# An antibody interface with translation initiation factor 1A

The target was translation initiation factor 1A from Methanocorpusculum labreanum: MGRIENDNQDVSDDGSIIRVKLPNKRIREQFAQAELMLGSNHIRVRCSDGVTRLGRIKGKIKKRVWIREGDILIVVPWDFQDDKCDIIYRYTTPQVDWLRAHKYL

The starting binder was an antibody Fv: VH: EVQLVQSGAEVKKPGESLKISCKGSGYTFTDDDIGWVRQMPGKGLEWMGIIFTDDSSTRYSPSFQGQVTISADKSISTAYLQWSSLKASDTAMYYCARTDEDLHVPSAYAYWGQGTLVTVSS VL: QSVLTQPPSVSGAPGQRVTISCTGSSSNQFGGVPVHWYQQLPGTAPKLLIYGNDIRPSGVPDRFSGSKSGTSASLAITGLQSEDEADYYCQSADRSLKILVFGGGTKLTVL

Predicted starting complex, target first:
Amino acid sequence: MGRIENDNQDVSDDGSIIRVKLPNKRIREQFAQAELMLGSNHIRVRCSDGVTRLGRIKGKIKKRVWIREGDILIVVPWDFQDDKCDIIYRYTTPQVDWLRAHKYL
Amino acid sequence: EVQLVQSGAEVKKPGESLKISCKGSGYTFTDDDIGWVRQMPGKGLEWMGIIFTDDSSTRYSPSFQGQVTISADKSISTAYLQWSSLKASDTAMYYCARTDEDLHVPSAYAYWGQGTLVTVSS
Amino acid sequence: QSVLTQPPSVSGAPGQRVTISCTGSSSNQFGGVPVHWYQQLPGTAPKLLIYGNDIRPSGVPDRFSGSKSGTSASLAITGLQSEDEADYYCQSADRSLKILVFGGGTKLTVL
């Protein structure tokens, strides 16, 4: 199974498969790190392009995961307001370890 | 099966108030944002504004700021466009449109209502 | 003031290729801001045709394609069919006003 930019990478860390999705640069997805929880589904995030943004947690991810300070995320900056973004994914710790080992972070 | 169903056509006189609706179904209403678009007879599409359905905050085009009010009632999955005093120049088709978080592009309108024709004449 | 300029009309014969341009005014920039395209068939609501400059939603035929270069975007339609006769709108953002904007629209006539 080859790696594709927009697909999860299948990996195993304990006999199970861990999928590691990468940001889709065609639609301006990028890595970010949660810096400060602001309440009401908003988080200050430090994006990989060096910009700090106000992140809005999208509804489907809000239902599935809890985001804490230091978490690694995928975000999409707003087209019409670059200092805001949507948070669309949160990486698990094994996924972050994989990303660091492969020099994506 | 995502649908945006708008309220029916309206015939009004200048000076009257009006509130038209856009009911979303087939999805969780607060997952995606609702924009309003005007199309005057024989003319193009004009972006009026958006309501961010998670916190009910709004953004308006300068041409419409102070001319209309965009709102929503999350409990019935409905967005609204409202005039306090209609003018003849408000005669137009009005569309609501929804973003789609699954496209991961916060500005594209993937779903559209059928439109509400508003006619304002003496 | 944010205006996306499209030609008012374009035409082509069945089977031909046509393109529709979308350019910002001198006060606008497309750099880093995606462009989306909508088709409006007569008497109907608009339909998302292309998003993110060049991505087709499910169900849109591959004879529709989008591109963007610098401050200009283009919608191309190949294998032109009579059912493609419609109005086409580009959409983008004005970062200075923090709003979304539509182009003026292009009427496509199939001769």

Binder residues carry the prefix H: or L: for the heavy or light chain, and target residues carry none. Numbering is sequential along each chain and follows no antibody scheme.

The site had a basic stretch, comprising Arg56, Lys58 and the helical Lys60, Lys62 and Lys63, which faced acidic heavy-chain residues. A loop from Trp78 to Asp82 met both chains and offered the aromatic rings of Trp78 and Phe80. Another loop, from Arg26 to Glu29, lay against CDR-H3, CDR-L1 and CDR-L2.

All structures and outcomes here came from computational prediction, with nothing measured in an assay. Each round made substitutions in the best design so far, called the template, and was judged against it.

## CDR-H2 and the light-chain loops near Arg28

Round 1 combined H:D55Y with L:V33H, and for binding the target the result was predicted to be on par with the template. H:Asp55 in CDR-H2 had no consistent partner, whereas tyrosine lay against His42 and Arg56. In CDR-L1, L:Val33 had only grazed Asp79, while histidine packed against it and hydrogen-bonded to its backbone. However, L:Arg95 lost its own bond to that backbone and its contact with Phe80, so gains and losses may have cancelled. Neither substitution was kept.

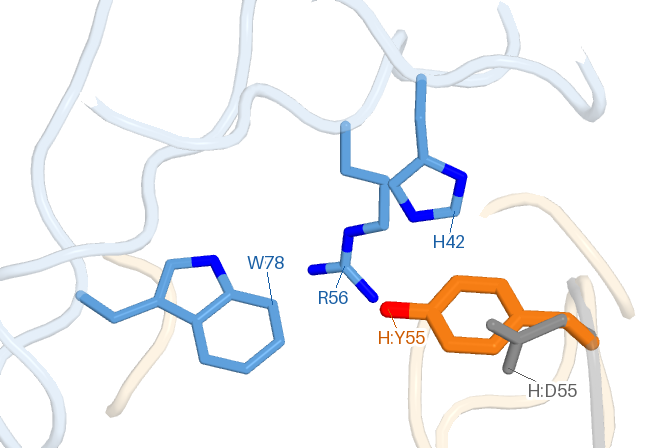
H:D55Y is shown with His42, Arg56 and Trp78, with the old side chain gray, the new one orange and target residues blue. In every panel, a dashed line is a polar contact in that particular model; only those that persist from model to model count as bonds in the text.

In round 2, H:F52W and L:G52W made for a worse predicted binder. Tryptophan in CDR-H2 covered Trp78 and Phe80, as phenylalanine had. In CDR-L2, where glycine had scarcely reached Arg26, tryptophan bonded to that residue's backbone and rested on Ile27 and Arg28. Among other shifts, H:Arg59 lost its hydrogen bond to Gln81 and H:Glu101 its packing against Lys58. The added bulk may have disturbed the fit, though neither ring could be blamed separately. The template stayed.

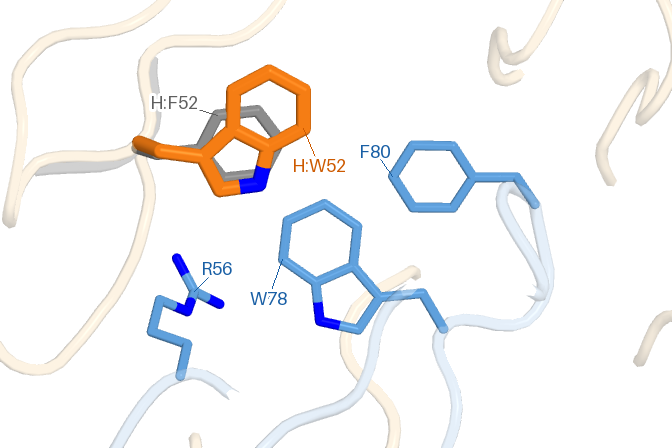
H:F52W is shown with Arg56, Trp78 and Phe80.

Round 3 tried L:G32E alone, and its computed binding outlook was slightly positive. The backbone of this CDR-L1 glycine had hydrogen-bonded to Arg28, whereas glutamate only brushed that residue, and L:Arg95 gained contact with Asp82. A negative charge might have eased the repulsion between Arg28 and L:Arg95, but no salt bridge appeared and the contacts did not clearly explain the gain. L:Glu32 entered the template.

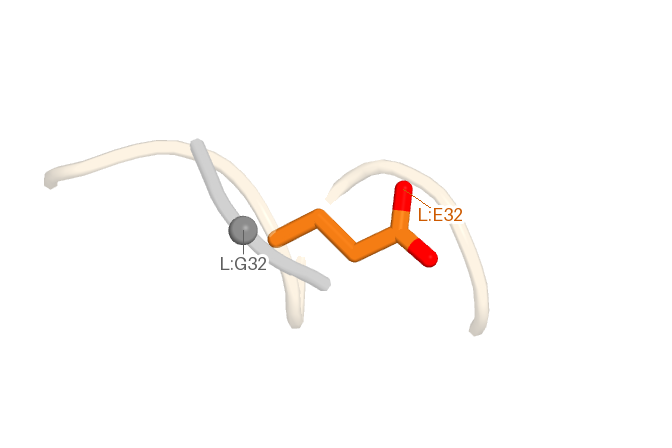
L:G32E is shown with no target residue near enough to be drawn.

Round 4 introduced H:F52L, which left the binder level with the template in predicted binding. Leucine kept the contact with Trp78 but gave up Phe80, which L:Lys98 now touched, and H:Arg59 lost its bond to Gln81. An aromatic ring therefore seemed dispensable at this position when a smaller hydrophobic group still met Trp78. The template retained phenylalanine.

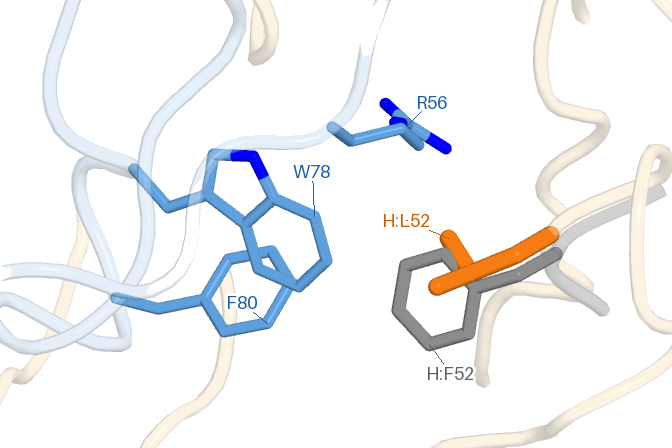
H:F52L is shown with Arg56, Trp78 and Phe80.

## The basic stretch and the Phe80 loop

In round 5, H:R59T with H:E101K made for a far worse binder in the prediction. Threonine in CDR-H2 preserved the hydrogen bond to Gln81 and removed a positive charge near Lys84, but lost arginine's packing against Phe80. In CDR-H3, H:Glu101 had lain along Lys58 and Lys60 and bonded to the backbone of Gly59 and Lys60; lysine kept only the Lys58 contact. Further along the loop, H:His104 let go of Glu29 and Ile88, and H:Val105 of Ile27. Reversing a charge beside the target's lysines plausibly displaced CDR-H3, although that substitution was not tested alone. Both were discarded.

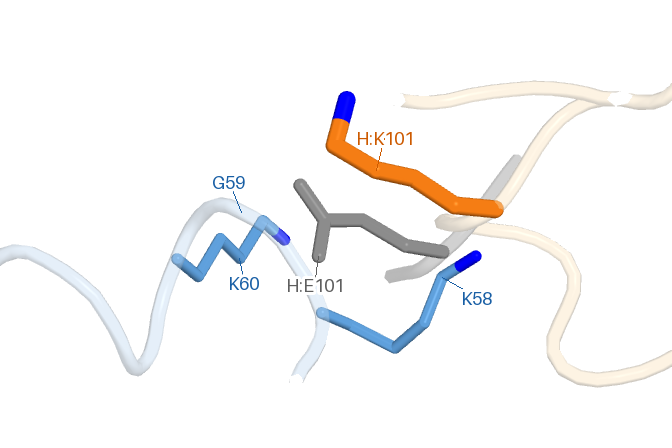
H:E101K is shown with Lys58, Gly59 and Lys60.

Round 6 paired H:E101Q with L:P34K, and the modelled binding outlook was probably negative. Glutamine contacted Gly59 and bonded to its backbone but no longer engaged Lys58 or Lys60, and the neighbouring H:Asp102 lost its salt bridge to Lys60. In CDR-L1, proline had touched only Asp79. Lysine kept that contact, reached Ile27 and Arg28, and added hydrogen bonds to the Arg26 backbone and, through its own backbone, to Asp79. Meanwhile H:Ser107 lost hold of Asp79. Removing the heavy-chain acid may have outweighed the light-chain gains, and the template was unchanged.

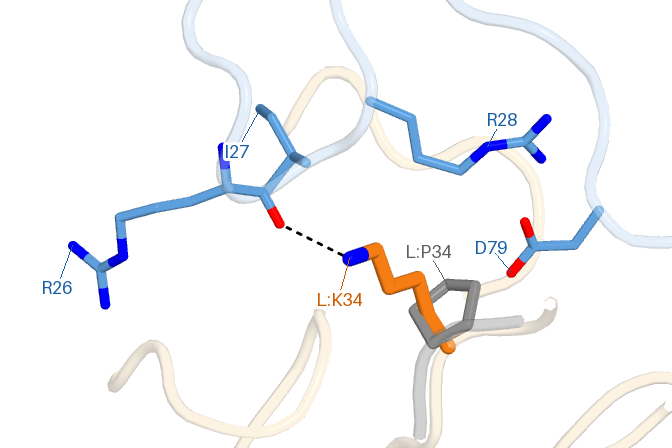
L:P34K is shown with Arg26, Ile27, Arg28 and Asp79.

Round 7 tested L:I99T, which was expected to bind about as well as the template. Both isoleucine and threonine at this CDR-L3 position made only glancing contact with Phe80. Such a peripheral side chain apparently could become smaller and more polar at little cost. The substitution was not carried forward.

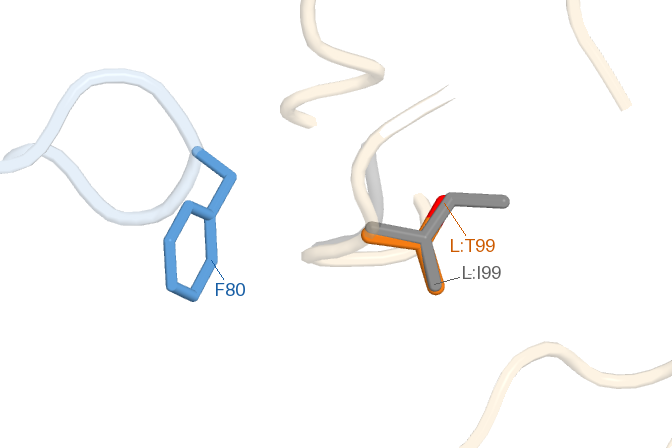
L:I99T is shown with Phe80.

In round 8, H:D31L and L:L100M gave a binder computed to be worse. Leucine in CDR-H1 retained the hydrogen bond from its backbone to Lys58 and leaned on Gly59, but could not replace aspartate's salt bridge with Lys63. Methionine in CDR-L3 met Phe80 as leucine had, although L:Arg95 slipped off that ring and H:Pro106 off Val76. The missing salt bridge was a plausible cause, but the pairing left this unproven. Neither was kept.

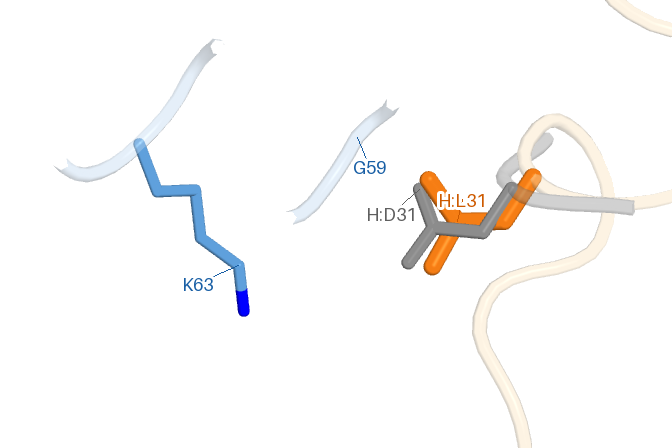
H:D31L is shown with Gly59 and Lys63.

## The middle of CDR-H3 and the edge of CDR-L3

Round 9 combined H:H104I with L:R56A, and the predicted binding outlook was strongly negative. H:His104 had hydrogen-bonded to Glu29 while resting against Ile88, whereas L:Arg56 in CDR-L2 had no lasting contact with the target. The variant could not be placed reliably on the target, so its contacts were unknown. Isoleucine's side chain cannot form hydrogen bonds, which suggested that histidine's mixed polar and packing role mattered, though an indirect effect of L:R56A remained possible. The template stood.

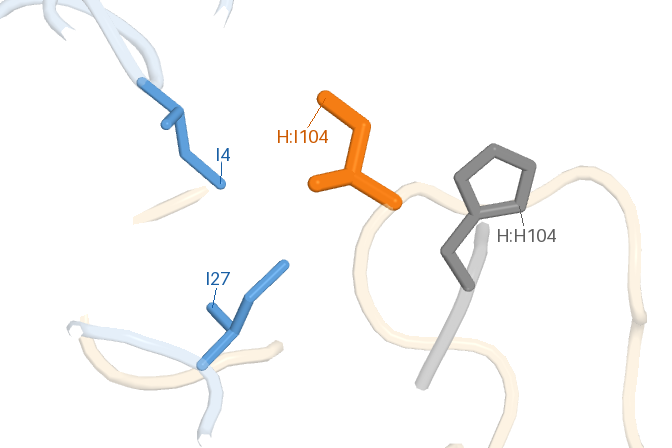
H:H104I is shown with Ile4 and Ile27, with the old binder laid onto the new pose.

Round 10 made L:K98N, which probably left the binder inferior to the template in predicted binding. Lysine and asparagine at this CDR-L3 position both lay against Gln81, and nothing else changed at the interface. The contacts offered no explanation, and the substitution was dropped.

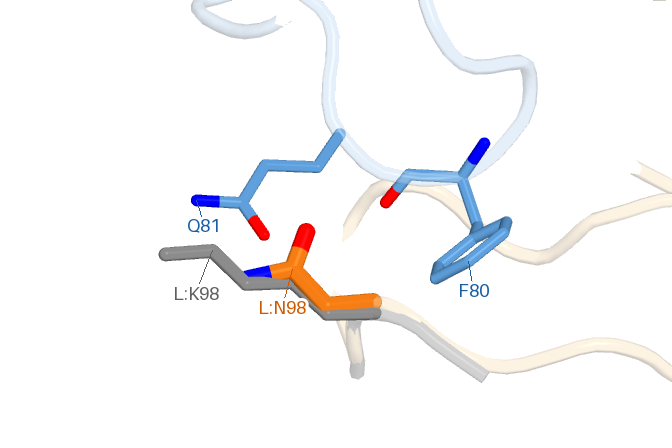
L:K98N is shown with Phe80 and Gln81.

## The CDR-H2 rim and the light-chain surface

In round 11, H:D54E with L:G31S made for a slightly better modelled binder. H:Asp54 in CDR-H2 had formed a salt bridge with Arg56. Glutamate, longer by a methylene group, instead paired with Lys62 and both touched and hydrogen-bonded to Asn41. Neither glycine nor serine at the CDR-L1 position held a stable contact. The longer reach of the acid was thus the more apparent explanation, although it was not isolated. Both substitutions joined the template.

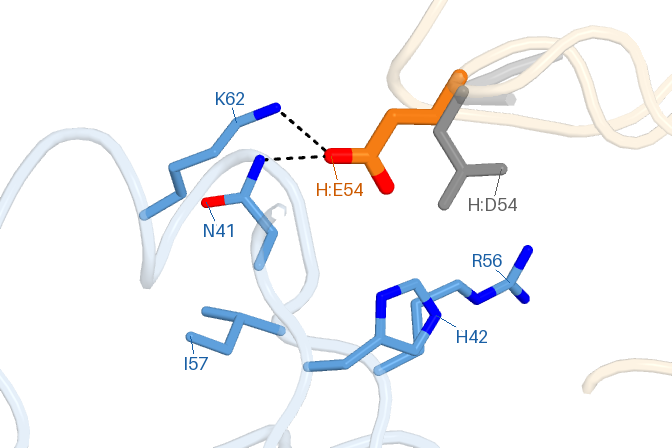
H:D54E is shown with Asn41, His42, Arg56, Ile57 and Lys62.

Round 12 placed L:Q29S and L:E32P in CDR-L1, with a neutral computed outlook for binding. Neither L:Gln29 nor its serine replacement engaged the target steadily. Proline settled against Arg28, which glutamate had only skimmed. That packing may have compensated for the lost charge, and an acid did not appear essential here. The template remained as it was.

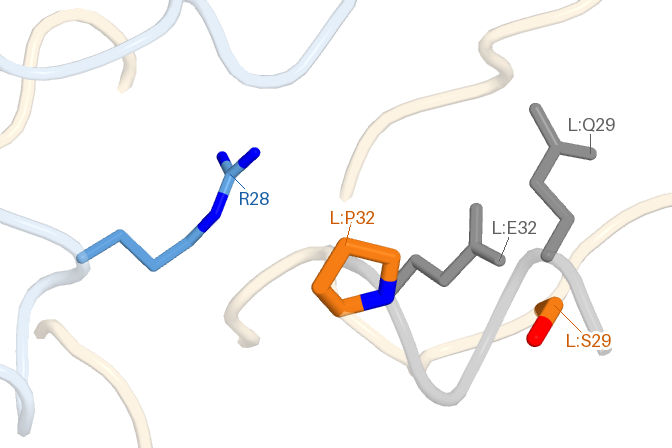
L:E32P and L:Q29S are shown with Arg28.

Round 13 put L:D54W and L:P57Q into CDR-L2, and the binder was predicted to be inferior to the template. L:Asp54 had formed a salt bridge with Arg26, whereas tryptophan merely lay against it. Neither L:Pro57 nor glutamine had a regular partner. Elsewhere, CDR-H3 gained contacts with Lys60 and Val76, but the hydrogen bonds from H:Thr28 to Lys63 and from H:His104 to Glu29 disappeared. Aromatic packing seemed a poor exchange for charge pairing, though removing proline could also have altered the loop. Both were rejected.

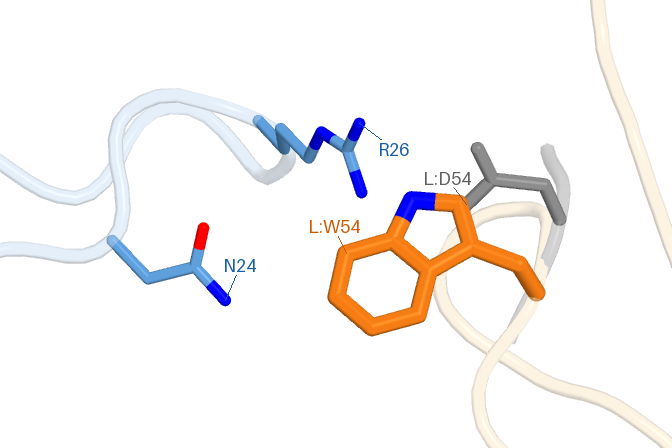
L:D54W is shown with Asn24 and Arg26.

In round 14, L:P34L and L:K98G made for a better predicted binder. Where proline had met only Asp79, leucine spanned Ile27, Arg28 and Asp79, and its backbone hydrogen-bonded to Asp79. Unlike proline, leucine has a backbone NH to donate. Glycine in CDR-L3 gave up lysine's contact with Gln81 and just brushed Phe80, while H:Arg59 gained packing against Phe80 and H:Pro106 against Val76. Bridging the two target loops plausibly helped. L:Lys34 had made similar contacts in round 6, where H:E101Q may have masked any benefit. Both new substitutions were carried forward, with their separate shares unresolved.

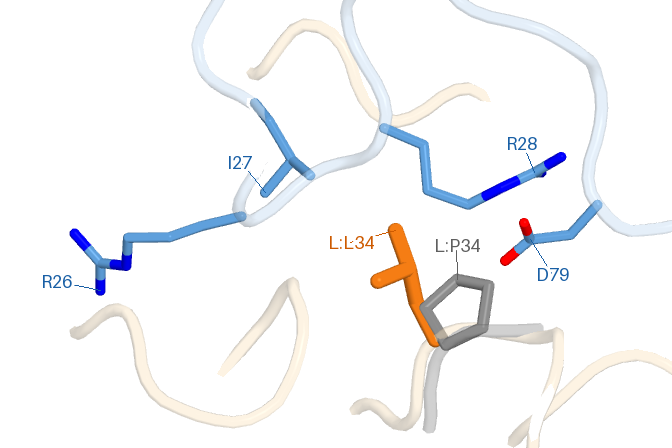
L:P34L is shown with Arg26, Ile27, Arg28 and Asp79.

Round 15 combined L:E32V with the reversion L:L34P, and the expected binding outlook was negative. Valine, like glutamate, hardly reached Arg28. Proline retreated to Asp79 alone, losing Ile27, Arg28 and the backbone hydrogen bond, while L:Val33 and L:Arg95 also lost contacts with Asp79. Since L:Gly98 was still present, this supported a contribution from L:Leu34, although L:E32V could have shared the blame. The template was retained.

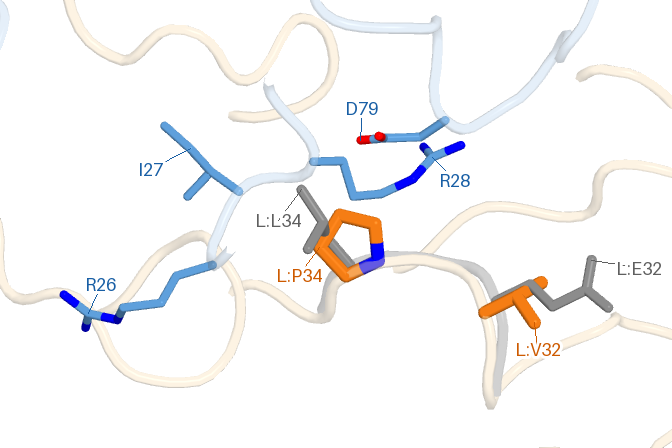
L:L34P and L:E32V are shown with Arg26, Ile27, Arg28 and Asp79.

## The interface as a whole

The best design was the one from round 14: VH: EVQLVQSGAEVKKPGESLKISCKGSGYTFTDDDIGWVRQMPGKGLEWMGIIFTEDSSTRYSPSFQGQVTISADKSISTAYLQWSSLKASDTAMYYCARTDEDLHVPSAYAYWGQGTLVTVSS VL: QSVLTQPPSVSGAPGQRVTISCTGSSSNQFSEVLVHWYQQLPGTAPKLLIYGNDIRPSGVPDRFSGSKSGTSASLAITGLQSEDEADYYCQSADRSLGILVFGGGTKLTVL

It carried H:D54E, L:G31S, L:G32E, L:P34L and L:K98G. It was predicted to bind far better than the starting antibody, and its interface was modelled with confidence. In that structure H:Glu54 kept its hydrogen bond to Asn41, but the Lys62 salt bridge was absent.

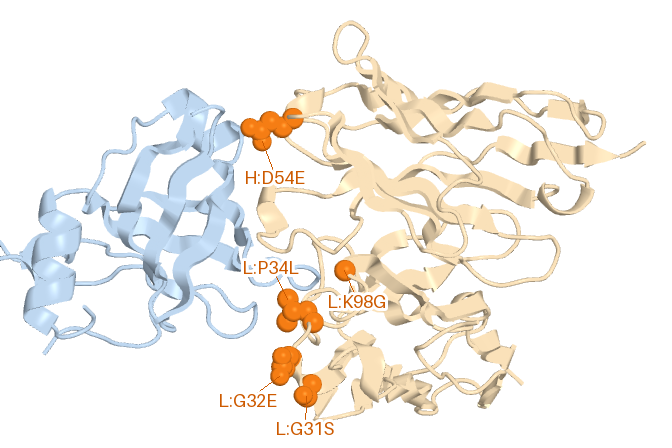
The whole final complex is shown with the target pale blue, the binder pale orange and side chains that differ from the start as orange spheres.

The predictions favored acidic side chains opposite the target's basic residues: H:Asp31 at Lys63, H:Asp33 at Arg56, H:Glu101 and H:Asp102 around Lys58 and Lys60, and L:Asp54 at Arg26. They favored hydrophobic cover for Trp78 and Phe80, supplied by H:Pro106, L:Ala93, L:Leu100 and H:Phe52, where leucine served about equally well. Near Ile27, they favored H:His104, able both to bond with Glu29 and to pack against Ile88, and L:Leu34, with a free backbone NH and enough reach to join that loop to Asp79. Most of these preferences were inferred from paired substitutions or from contacts that persisted.

The predictions disfavored designs that neutralized or reversed the acids at H:Asp31, H:Glu101 or L:Asp54, replaced H:His104 with a purely hydrophobic residue, restored L:Pro34, or put tryptophan at position 52 of both chains. Extra contacts alone were not enough, and they appeared most useful when the existing charge pairs and the hold of CDR-H3 were largely preserved.